# Side-chain changes in a minibinder against ribosomal protein uL13

The target was large ribosomal subunit protein uL13 from the Parcubacteria group, possibly a single domain of it.

Target sequence: MKNETKKEVIRIDAKNKTLGRLATEIALVLQGKNRPDYAPNKEPNNVVIISNAKRMKITGNKMEDKTYFRHSGYIGNDKHIPMSKIFEKNPGDILRYAVNGMLPKNRLRAKHMKRLKFD

Starting binder, 90 residues: PEFEELLANYSEDVAPRIRTLMLIAVHDLDASGEQQDRIMEKFIEALRAGKVSRDEMRELLREIYADMGEELTPEEMEPLNMVIDNLDNQ

The target site combined nonpolar helical residues, including Leu19, Ile94, Tyr97 and Met102, with loops around Thr59 and Lys105. The binder approached it mainly through helices 2 and 5. Nothing was made or assayed, so all structures and binding effects are predictions. Each variant was built on the baseline, the best design up to that point, and compared with it. All changes were in the binder.

## D30Y

D30Y left the modelled interface about as good as before. Binder Asp30, in a loop, had rested against target Ile58 near the like charge of Glu64. Tyrosine removed that charge but only grazed target Gly60 and Lys62, and binder Asp28 lost its backbone hydrogen bond to target Thr59. Gains and losses may have cancelled, and Asp30 stayed.

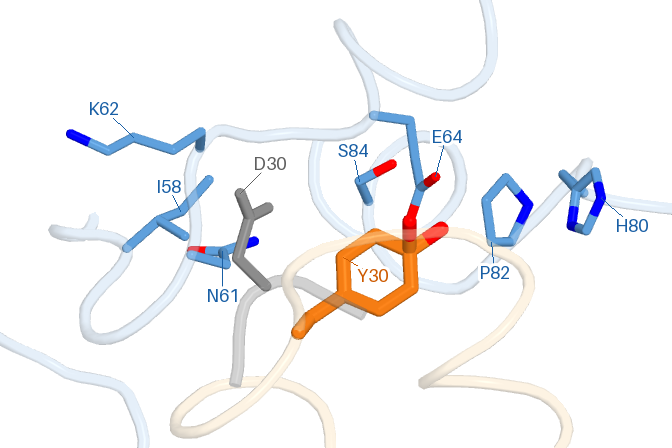
D30Y, with the old side chain in gray, the new one in orange and target residues, including Ile58, Lys62 and Glu64, in blue. The close-ups each come from a single predicted structure, whose polar contacts are dashed; a bond that most other predictions lack is treated as absent in the text.

## E70S

With E70S, the modelled interface was essentially unchanged. Binder loop residue Glu70 had only brushed target Lys62, and serine made no steady contact, suggesting a peripheral position. The change was dropped.

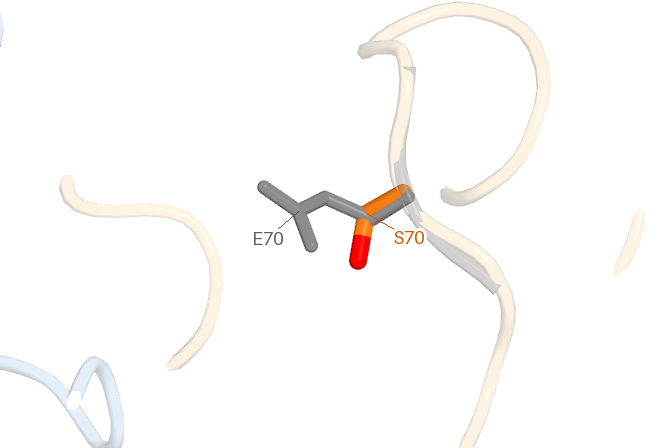
E70S, with the old binder laid onto the new pose and no target residue close enough to draw.

## L29F

L29F made no appreciable difference to the modelled interface. Leu29, in binder helix 2, had no stable target partner, and the larger ring just reached target Thr59, probably burying little surface. Leucine was retained.

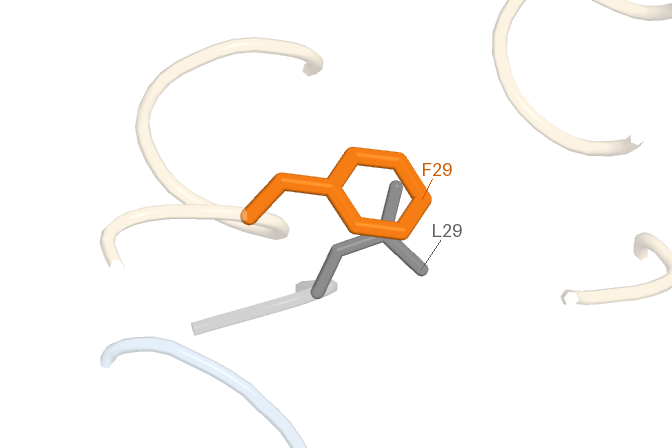
L29F, with no target residue near enough to draw.

## E70R

The modelled interface held level with E70R. Arginine gave up glutamate's faint contact with target Lys62 and found no replacement. The pose shifted, and binder Asp28 gained hydrogen bonds to the backbone of target Leu19 and Gly20, without net benefit. Glu70 remained.

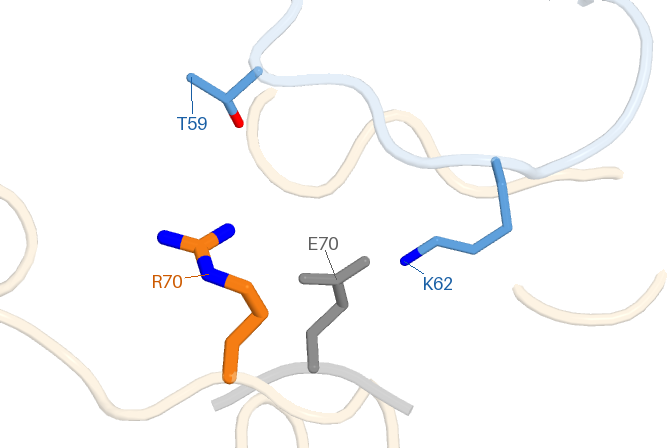
E70R beside target Thr59 and Lys62.

## P16K/H27F

P16K/H27F improved the modelled interface and became the baseline. Both positions lay in binder helix 2. Pro16 had skimmed target Asn100, Gly101 and Arg109, whereas lysine packed against Asn100 and Gly101. His27 had contacted target Leu19, and phenylalanine added Ile94.

The pose shifted, giving binder Asp13 a salt bridge to target Arg109, while binder Thr20 lost its hydrogen bond to the backbone of target Tyr97. A nonpolar ring plausibly suited the aliphatic patch, and removing proline may have regularized the helix, but neither change was tested alone.

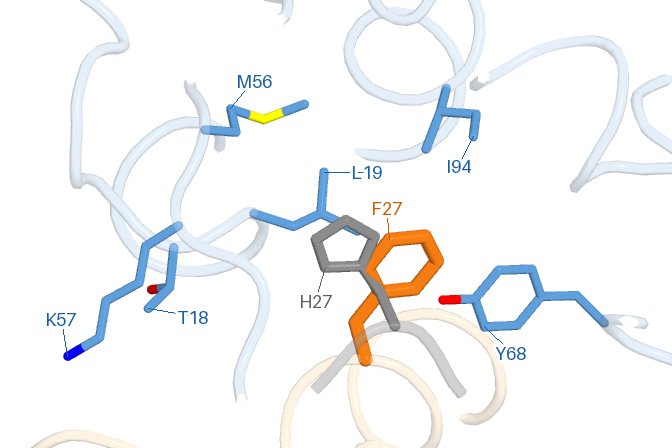
H27F among target residues including Leu19, Tyr68 and Ile94.

## K16L/D37H

K16L/D37H neither helped nor harmed the modelled interface noticeably. Binder Leu16 lay against target Tyr97 and Gly101, where lysine had met Asn100 and Gly101. In binder helix 3, histidine lost the hydrogen bond from Asp37 to target His71. Unless the effects offset each other, neither that bond nor lysine's charge was essential. The pair was not adopted.

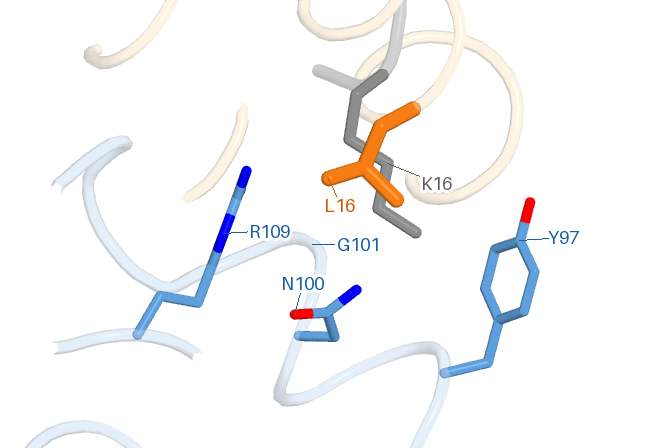
K16L with target Tyr97, Asn100, Gly101 and Arg109.

## V83D

The modelled interface deteriorated sharply with V83D. Val83, in binder helix 5, had packed against target Met102, and the variant could not be placed reliably on the target. Burying a carboxylate beside methionine would cost hydration without supplying a polar partner, a likely explanation. Valine stayed.

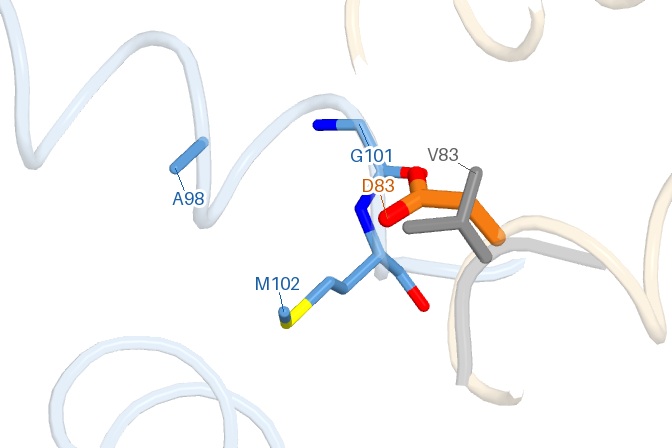
V83D laid onto the earlier pose, near target Ala98, Gly101 and Met102.

## E78D

E78D had little effect on the modelled interface. Neither acid at this position in binder helix 5 engaged the target steadily, so side-chain length apparently mattered little. The baseline was unchanged.

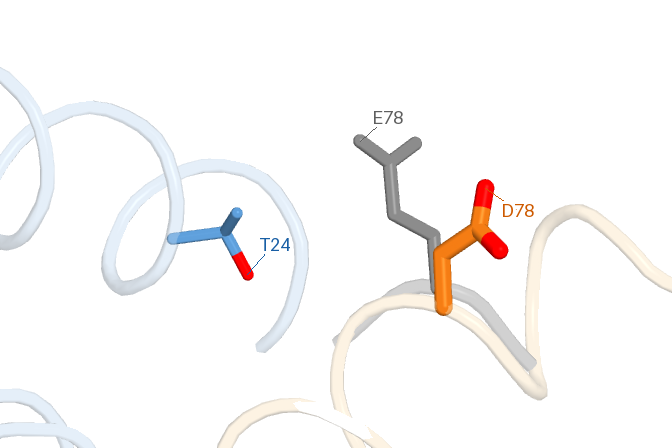
E78D near target Thr24.

## I24G

I24G caused the modelled interface to deteriorate severely, leaving no dependable pose. Ile24, in binder helix 2, had only lightly touched target Gly20 and Met102, too little to explain the loss. Glycine may have destabilized the helix or left a cavity behind the binding face. Isoleucine was kept.

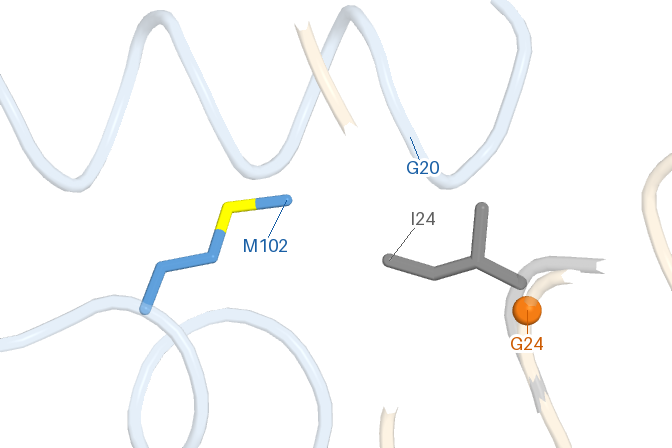
I24G superimposed on the earlier pose, with target Gly20 and Met102.

## L23R

Under L23R, the modelled interface deteriorated greatly. Leu23, in binder helix 2, had nestled among target Leu19, Met83, Ile94 and Tyr97. No credible binding mode emerged with arginine, probably because this hydrophobic pocket could not accommodate a long, charged side chain. Leu23 remained.

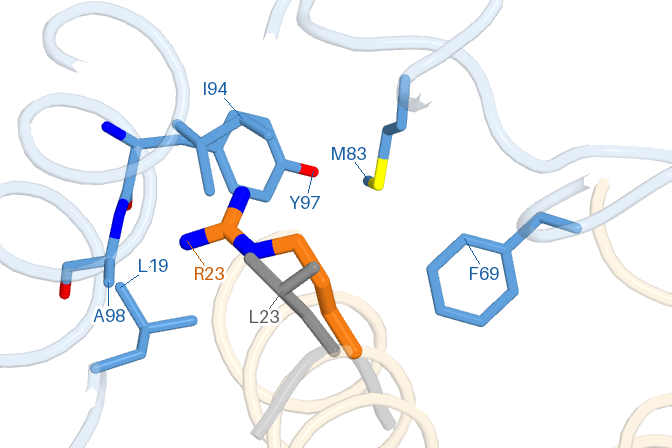
L23R placed on the earlier pose, among target residues including Leu19, Met83, Ile94 and Tyr97.

## P79Y

P79Y made the modelled interface deteriorate. Proline and tyrosine at this position in binder helix 5 both lay against target Gly20 and Arg21, so the contacts gave no explanation. The bulkier ring may have fitted less well, or proline may have helped shape the helix. The change was discarded.

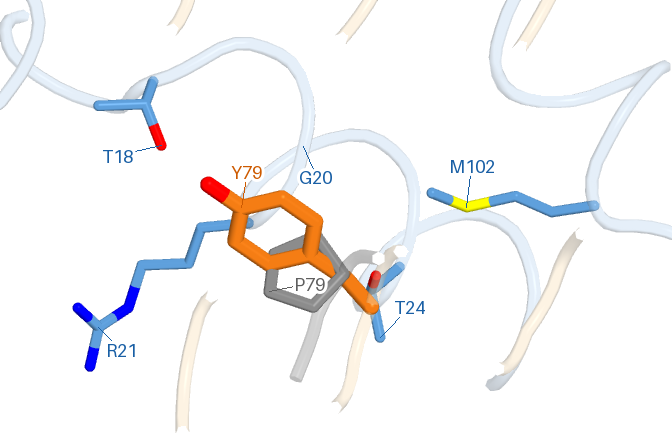
P79Y facing target Thr18, Gly20, Arg21, Thr24 and Met102.

## T20M

A large deterioration of the modelled interface followed T20M. Thr20, in binder helix 2, had sat against target Ala98 and Gly101, and with methionine the pose became uncertain. Such small target residues let helices approach closely, probably leaving no room for a longer side chain. Threonine was retained.

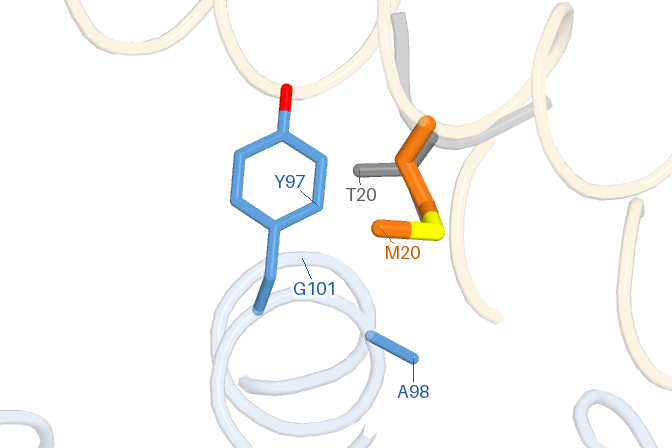
T20M with target Tyr97, Ala98 and Gly101.

## D30G

The modelled interface improved with D30G, which was carried forward. In this baseline, binder Asp30 had packed against target Gly60, whereas glycine only skirted Thr59 and Asn61. Added contact therefore did not explain the gain. Tyrosine had also removed the charge without benefit, albeit on an earlier baseline, so glycine's small size or backbone freedom may have suited the loop.

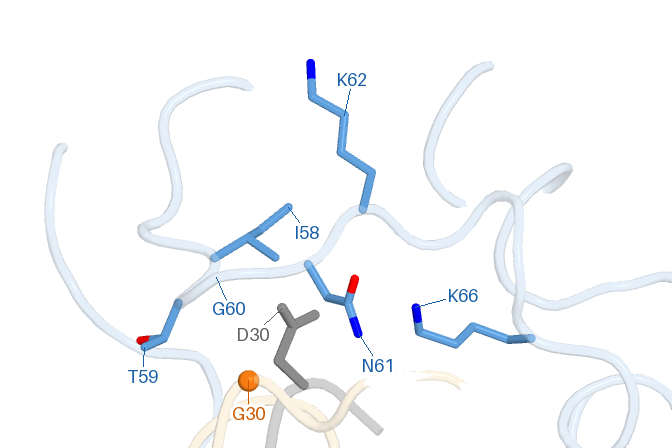
D30G beside target residues including Thr59, Gly60 and Asn61.

## E76D

E76D left the modelled interface on a par with the baseline. Glu76, in binder helix 5, had no steady target contact. Aspartate came just within reach of target Arg21, apparently too loosely for the opposite charges to help. Glu76 stayed.

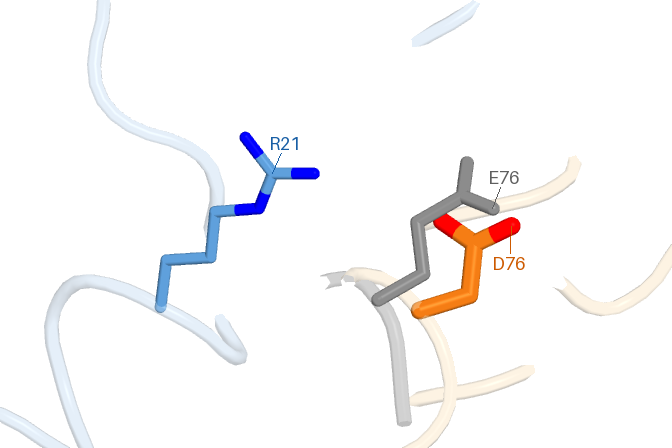
E76D and target Arg21.

## R17H

With R17H, the modelled interface deteriorated. Arg17, in binder helix 2, had hydrogen-bonded to the backbone of target Gly101 and Leu103, despite the nearby positive charge of Arg109. In a shifted pose, histidine packed against Gly101 and kept that bond but lost the one to Leu103. Arginine's reach and multiple donors probably outweighed the repulsion, and it was kept.

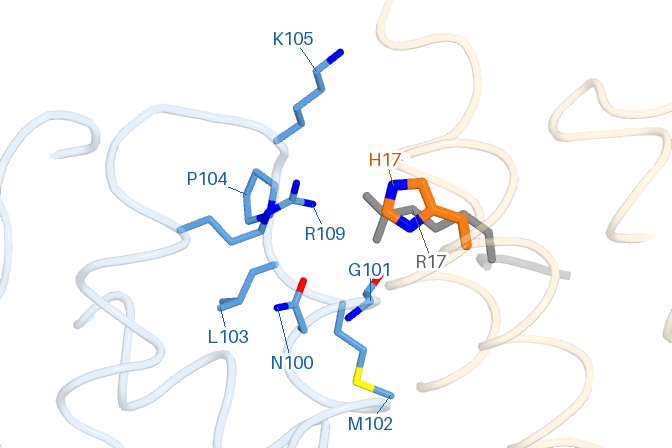
R17H near target residues including Gly101, Leu103 and Arg109.

## P1S

P1S improved the modelled interface and was adopted. Neither proline nor serine at the binder's N terminus made steady contact with the target, so the contacts left this gain unexplained.

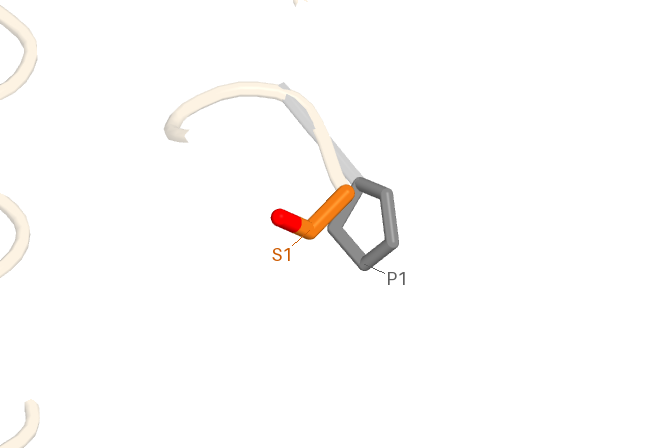
P1S, with the old binder overlaid on the new pose and no target residue close enough to show.

## Final design

The best design carried P1S/P16K/H27F/D30G. Its modelled interface was greatly improved over the start and was predicted with confidence.

Final sequence: SEFEELLANYSEDVAKRIRTLMLIAVFDLGASGEQQDRIMEKFIEALRAGKVSRDEMRELLREIYADMGEELTPEEMEPLNMVIDNLDNQ

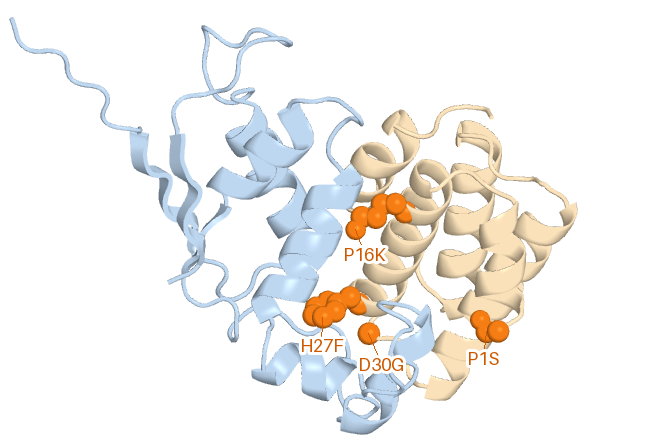
The final complex, with the target in pale blue, the binder in pale orange and side chains differing from the start as orange spheres.

## What the target wants from a binder

The predictions favored a closely fitted nonpolar core. Binder Leu23 and Phe27 covered the patch around target Leu19, while binder Met82 and Val83 met target Met102. Compact side chains suited binder Thr20, opposite target Ala98 and Gly101, and binder Pro79, opposite target Gly20. Binder Ile24 appeared to provide structural support.

Around this core, the models favored polar groups that reached the target backbone, notably binder Arg17 to target Gly101 and Leu103. Binder Lys16, Asp28 and Asn86 also bonded to target backbone, and binder Asp13 paired with target Arg109, although none of these was tested individually. Glycine was preferred at binder position 30, while positions 29, 70, 76 and 78 were indifferent to the changes tried.

The changes to avoid, according to the predictions, were charge at binder positions 23 and 83, added bulk at 20 and 79, glycine at 24, and a shorter hydrogen-bond donor at 17.